Designing a minibinder against a Gfo/Idh/MocA family protein

This site presents a binder with a strand edge offering backbone hydrogen bonds, a nonpolar patch beside it, and a rim where acidic and basic side chains sit close together. The target is a Gfo/Idh/MocA family protein from Pseudomonadota, possibly a single domain of it. All structures and binding outcomes here are computed, not measured.

Target sequence: MTSDAVRIGVAGLGRAFMLMLPTFCADTRVRLVACAAPRAESRDAFEAEFGGTGYSDVEAMAADPEVEAIYVATPHQMHAEHVE

Starting 64-residue binder: DLKIKKMRIRASKDGYLIEFETEDGDTFEFVIPPSKKEAFEKIIKIFMDNLPDPNVEIEIIFDN

Predicted structure:
């Protein structure tokens, strides 16, 4: 196993996660180590498939020292609802 | 499989953001804290290695 793999936490386990999943699984320079999702069922499924730690919110995941980068996906229809 | 049309890199004192926009209009991003510059560099290389289309638009923005 590569010790140089970037450790990624996934914020949201919906369509945008599924879009990137083939890339995450194919490249050994990426390792999924955490997820943040509101439903325990989603977190449990992530942990069963990839290992790592499930969190109920992104802030808790961001505090995990194993997480080096957070993957966030925004559906294009939701852009108008995320006014700064 | 992954059809990236644009990549935007934003670097600031608060960290790094790597945004992607697909040809289908989906967006996603990596958010990296300032203490993890090496992780930022690795993600950039991973995606540059995986971009099959030389015409991907790349934008780099430095904020204070």
């Amino acid at each position: 196993m590569t010790s140089d793999a970037v450790r990624i936490g996934v914020a949201g386990l919906g369509r945008a996660f599924m879009l990137m999943l083939p890339t995450f699984c194919a490249d050994t320079r990426v390792r999924l180590v955490a997820c943040a999702a509101p439903r325990a069922e989603s977190r449990d499924a992530f942990e069963a498939e990839f290992g790592g730690t499930g969190y109920s919110d992104v802030e808790a995941m961001a505090a995990d020292p194993e997480v080096e980068a957070i993957y966030v996906a925004t559906p294009h229809q939701m852009h108008a609802e995320h006014v700064e | 499989d992954l059809k990236i049309k644009k990549m935007r890199i934003r670097a600031s004192k608060d960290g790094y953001l790597i945004e992607f926009e697909t040809e289908d209009g989906d967006t996603f991003e990596f958010v990296i804290p300032p203490s993890k510059k090496e992780a930022f560099e690795k993600i950039i290389k991973i995606f540059m290695d995986n971009l099959p289309d030389p015409n991907v638009e790349i934008e780099i923005i430095f904020d204070n």

The binder's third strand pairs with the target strand around I70 and V72, while its first helix lies against target V6, M20 and R29. Each variant is compared with the baseline, the best design so far, and its changes carry forward only if predicted binding improves.

Does binding rise after K36L? No, it is predicted to fall. In a binder loop, leucine replaces a lysine near the like-charged target R7 and rests against target E68. Removing a possible repulsion is not enough, perhaps because a positive charge also suits the neighborhood of E68.

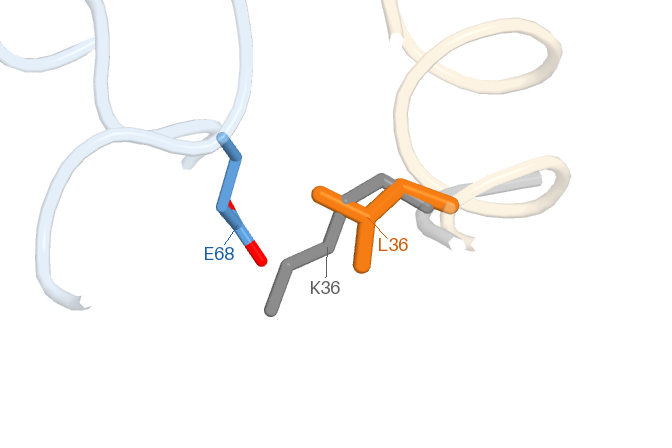
K36L is shown beside target E68, with the old side chain gray, the new one orange and the target blue. These views use one predicted model apiece and draw its polar contacts as dashes; a bond that most other predictions lack is treated as absent in the text.

Does F28E help or harm binding? Neither, by prediction. This third-strand position loses target M20, but glutamate hydrogen-bonds to target Y71 and touches A16 and A73. Binder F20 now meets target M20 and Y71, which may compensate for the missing ring.

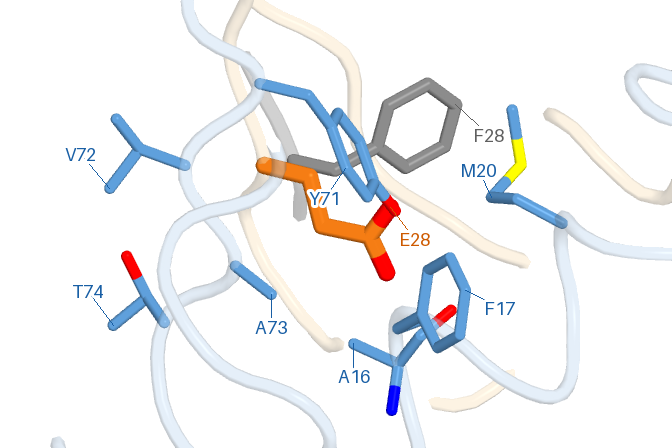
F28E is shown with target A16, M20, Y71 and A73.

Does L2A+F28A improve the fit to the target? No, modelled binding is about unchanged. Both binder positions lose target M20: A2, in a loop, only grazes L19, while A28 still meets Y71. A new contact between binder I4 and target L19 may offset the loss.

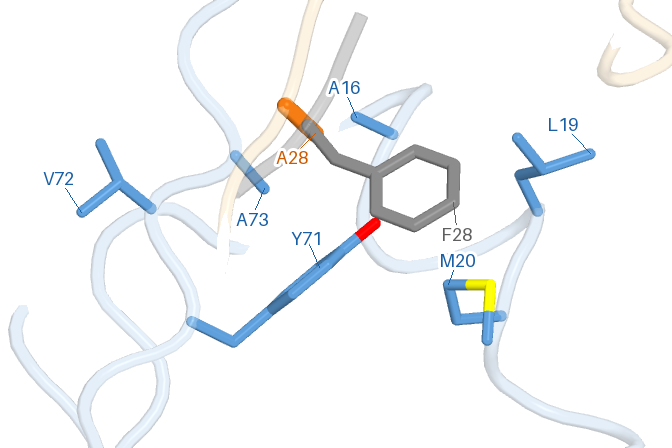
F28A is shown with target L19, M20 and Y71.

Could T27E give the binder a tighter hold? Yes, a tighter hold is predicted, and this variant becomes the baseline. On the third strand, threonine hydrogen-bonds to the backbone of target T74. Glutamate pairs with T74 backbone to backbone, hydrogen-bonds to H76 and lies against Q77, so extended strand pairing and longer reach plausibly explain the gain.

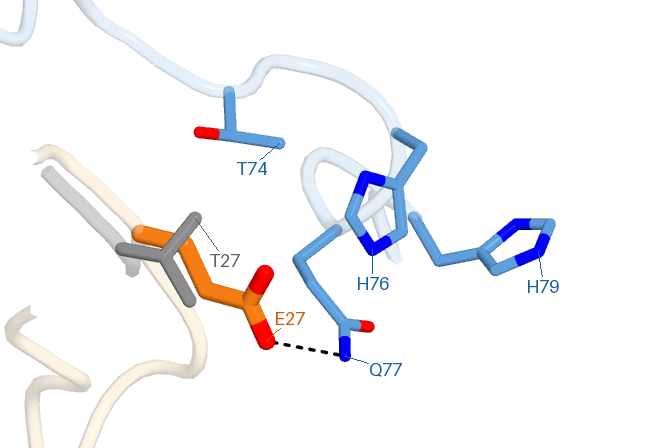
T27E is shown with target T74, H76 and Q77.

Might the E29N variant bind more poorly? No, similar binding is expected. This third-strand residue trades packing against target V72 for a hydrogen bond to T74. Its backbone bond to V72 persists and may matter more than the side chain.

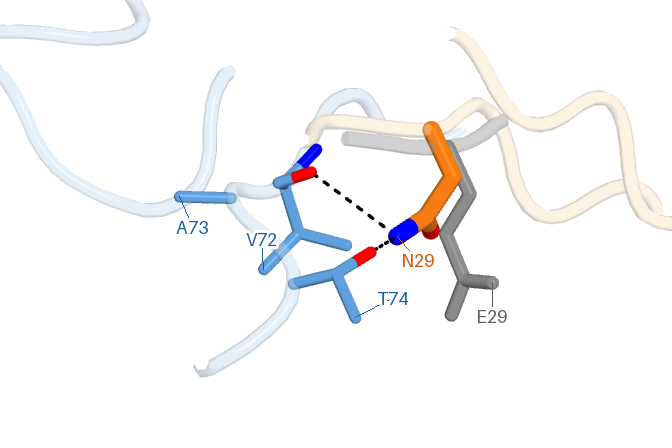
E29N is shown with target V72, A73 and T74.

Would the E29Q variant bind less well than the baseline? No, it is predicted to bind about as well. Glutamine keeps both the backbone bond and the packing with target V72, suggesting that the negative charge is dispensable here.

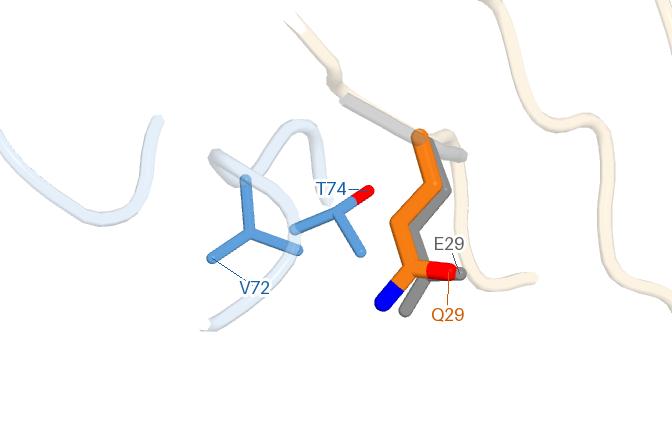
E29Q is shown with target V72 and T74.

Does binding increase with F28Y+D49R? No, computed binding falls. Tyrosine hydrogen-bonds to target R15 but leaves M20, and binder E27 loses its backbone pairing with target T74. On the helix, arginine replaces a salt bridge to target R29 with a like-charge encounter. Either change could be responsible.

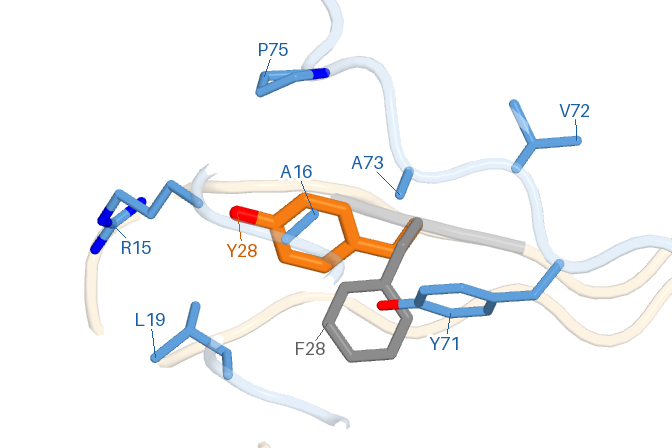
F28Y is shown with target R15, A16 and Y71.

Is E27Q a help or a harm? Neither, according to the prediction. Glutamine gives up target H76 and Q77 but keeps the backbone pairing with T74 and adds further contact there. The earlier gain at this position therefore seems not to require a charge.

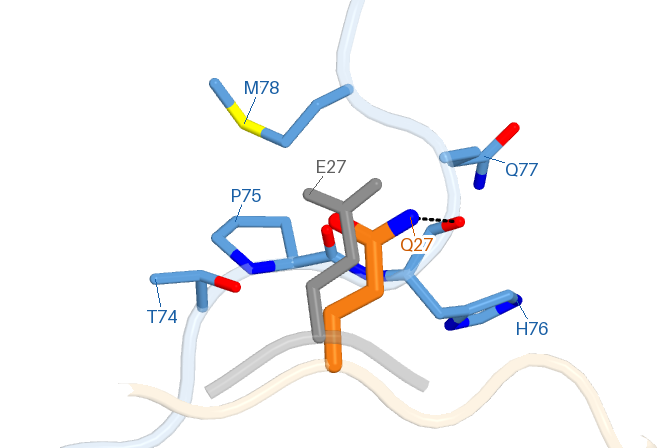
E27Q is shown with target T74, H76 and Q77.

Does E29A+A39R improve complementarity at the interface? Yes, predicted binding improves, and both changes join T27E in the baseline. On the helix, A39 only touches target E68, whereas arginine forms salt bridges with D4 and E68, hydrogen-bonds to the backbone of D4 and A5, and lies against V6. Binder K36 also gains a salt bridge to E68, and binder A29 keeps the backbone bond to target V72. Arginine suits this acidic rim, though its contribution is not isolated.

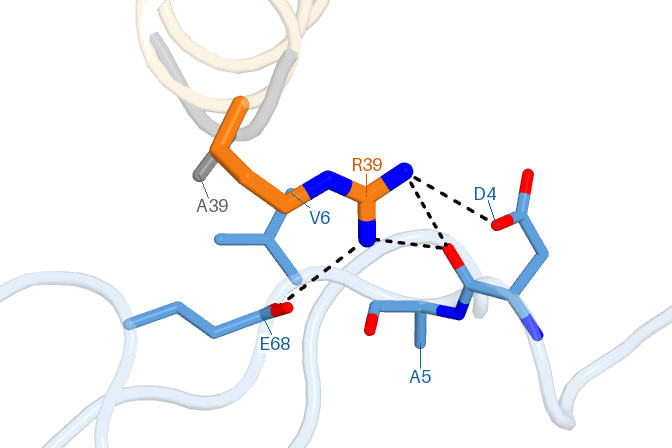
A39R is shown with target D4, A5, V6 and E68.

Could L17I tighten the binder's hold? No, the modelled hold stays similar. This position on the binder's second strand makes no lasting contact with the target with either side chain.

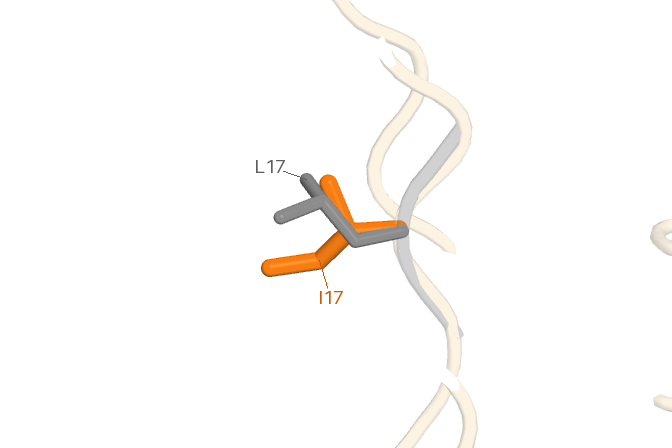
L17I is shown with no target residue near enough to draw.

Might R39K+K45S be expected to weaken binding? No, predicted binding is similar. Lysine keeps the salt bridge to target E68 and the packing against V6, but loses D4 and A5. Serine, also on the helix, removes a positive charge near target R29. Either lysine suffices or the two changes offset each other.

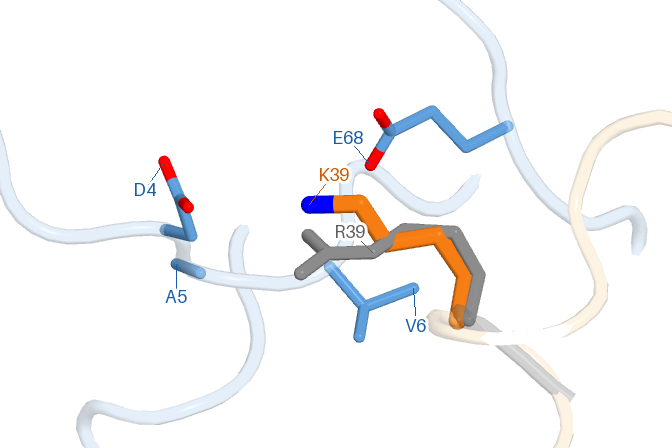
R39K is shown with target D4, A5, V6 and E68.

Would R39Y+N50E bind less well than the baseline? Yes, far less well by prediction. Tyrosine still touches target V6 and hydrogen-bonds to E68, but cannot form arginine's salt bridges. Further along the helix, glutamate replaces a hydrogen bond to target D27 with a neighboring like charge. Both changes plausibly spoil the charge match.

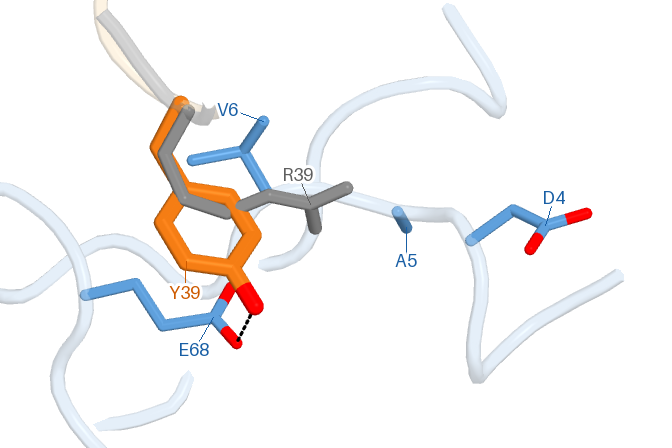
R39Y is shown with target D4, V6 and E68.

Does binding go up after I43W+D49Y? No, it is predicted to fall sharply. Helix position 43 shifts from target V6 to R29 and V30, while tyrosine loses the salt bridge to R29 and finds no stable partner. Binder E27 and F28 also lose their hydrogen bonds to target T74, so the added bulk may displace the binder.

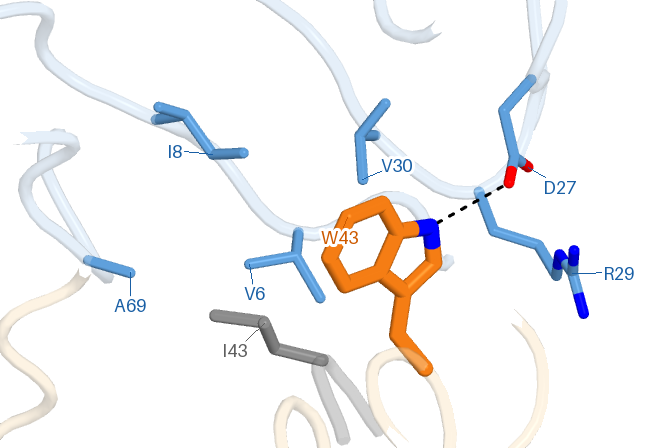
I43W is shown with target V6, R29 and V30.

Does F28I help binding or harm it? It harms predicted binding. Isoleucine still meets target M20 and Y71 and adds A16, but the backbone bonds from binder positions 27 and 28 to target T74 disappear. Since glutamate and alanine are tolerated in earlier variants, the branched shape is a likelier cause than the missing ring.

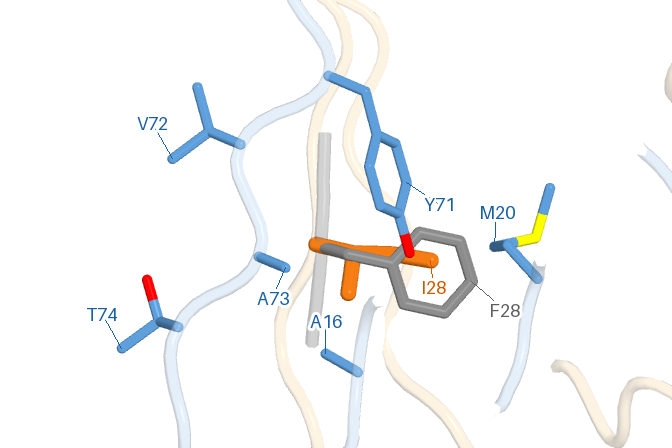
F28I is shown with target A16, M20, Y71 and T74.

Does L2I+I43W make the surfaces fit better? No, modelled binding worsens greatly. Binder position 2 still touches target L19 and M20, and position 43 still touches V6, so local contacts explain little. The binder's strand again loses its bonds to target T74. Tryptophan, shared with another steep decline, is the main suspect, although it is not tested alone.

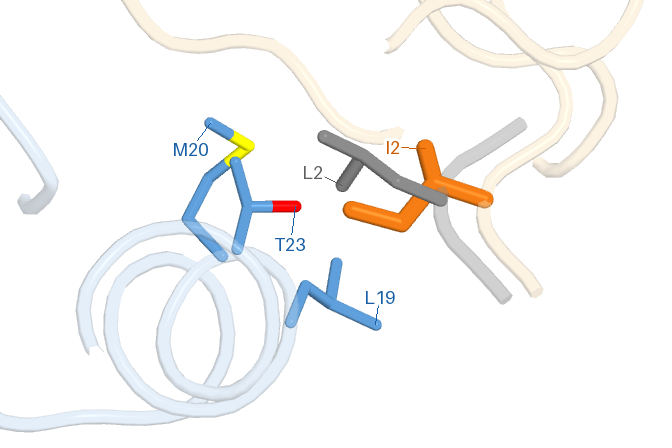
L2I is shown with target L19, M20 and T23.

Could K45Y+I46Y strengthen the hold on the target? No, a looser hold is predicted. On the helix, Y45 removes a like charge but only brushes target R29, while Y46 keeps R29 and adds T23 and D27. Binder N50 loses its hydrogen bond to target D27, and binder R39 its bond to target A5, suggesting that the new contacts come at the expense of existing ones.

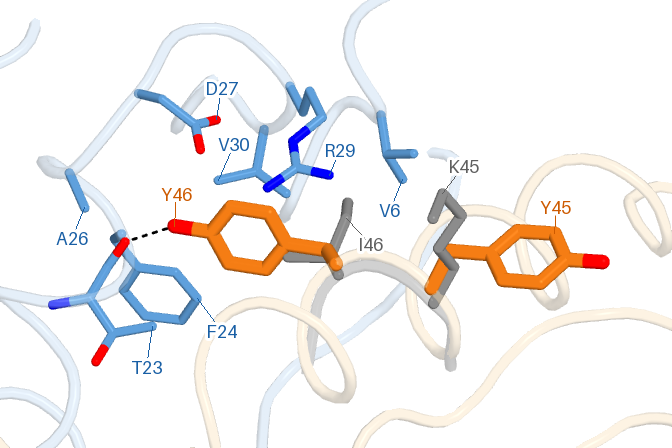
K45Y and I46Y are shown with target T23, D27 and R29.

Might the E27D+D49G variant bind more poorly? Yes, poorer binding is expected. The shorter aspartate keeps the pairing with target T74 but no longer reaches H76. Glycine removes the salt bridge to target R29 and may also destabilize the binder's helix. The effects cannot be separated here.

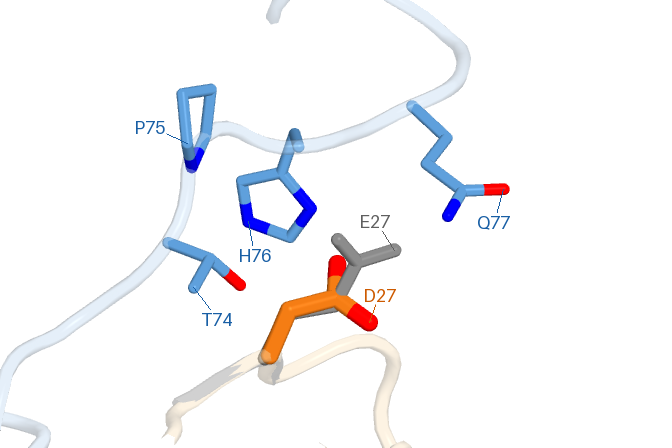
E27D is shown with target T74 and H76.

Would K36V+D49E bind less well than the baseline? Yes, computed binding is much weaker. Valine loses the salt bridge to target E68 and scarcely reaches it, whereas E49 preserves the bridge to target R29. Binder E27 and F28 also lose their bonds to target T74. Together with K36L, this points toward the lost lysine, without clearing D49E.

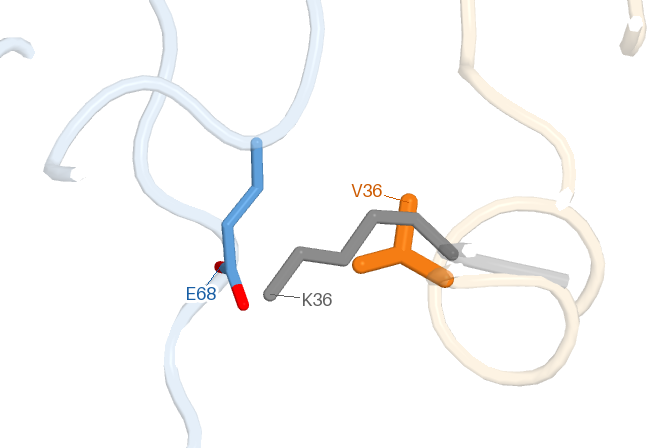
K36V is shown with target E68.

Does binding rise with F28W+F30L? No, it is predicted to fall. Tryptophan keeps target M20 and Y71 and adds L19, but loses the backbone bond to T74. On the same strand, leucine retains target Y71 but not I8 or F24, probably leaving the nonpolar patch underfilled. Either change may contribute.

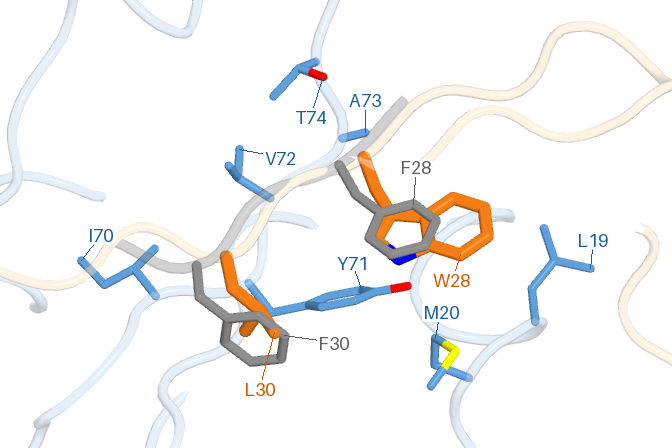
F28W and F30L are shown with target L19, M20, Y71 and T74.

The best design overall is T27E+E29A+A39R, which has a confidently modelled interface and is predicted to bind better than the starting binder.

Final sequence: DLKIKKMRIRASKDGYLIEFETEDGDEFAFVIPPSKKERFEKIIKIFMDNLPDPNVEIEIIFDN

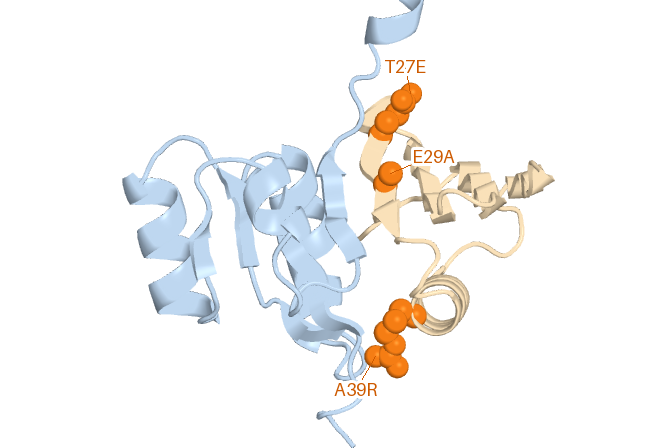
The final complex is shown with the target pale blue, the binder pale orange and the side chains changed by T27E+E29A+A39R as orange spheres.

The predictions favor a binder strand whose positions 27, 29 and 31 pair with the backbone of target T74, V72 and I70. Binder position 27 does best with a long polar side chain, glutamate or glutamine, while position 29 is permissive. Binder F28 and F30 cover the nonpolar patch around target M20, F24 and Y71. Position 28 can do without its ring in the starting design, but later variants carrying isoleucine, tyrosine or tryptophan there fare worse.

At the rim, the predictions favor matched charges and polar partners: binder K36 near target E68, arginine or perhaps lysine at binder position 39 facing the same acidic region, binder D49 opposite target R29, and neutral binder N50 beside target D27. They disfavor nonpolar replacements for K36, new like charges at positions 49 and 50, and large aromatics at helix positions 43 and 46, though much of this evidence comes from paired changes. The steepest predicted declines all involve lost contact with target T74, so a change anywhere in the binder is worth checking against that end of the strand.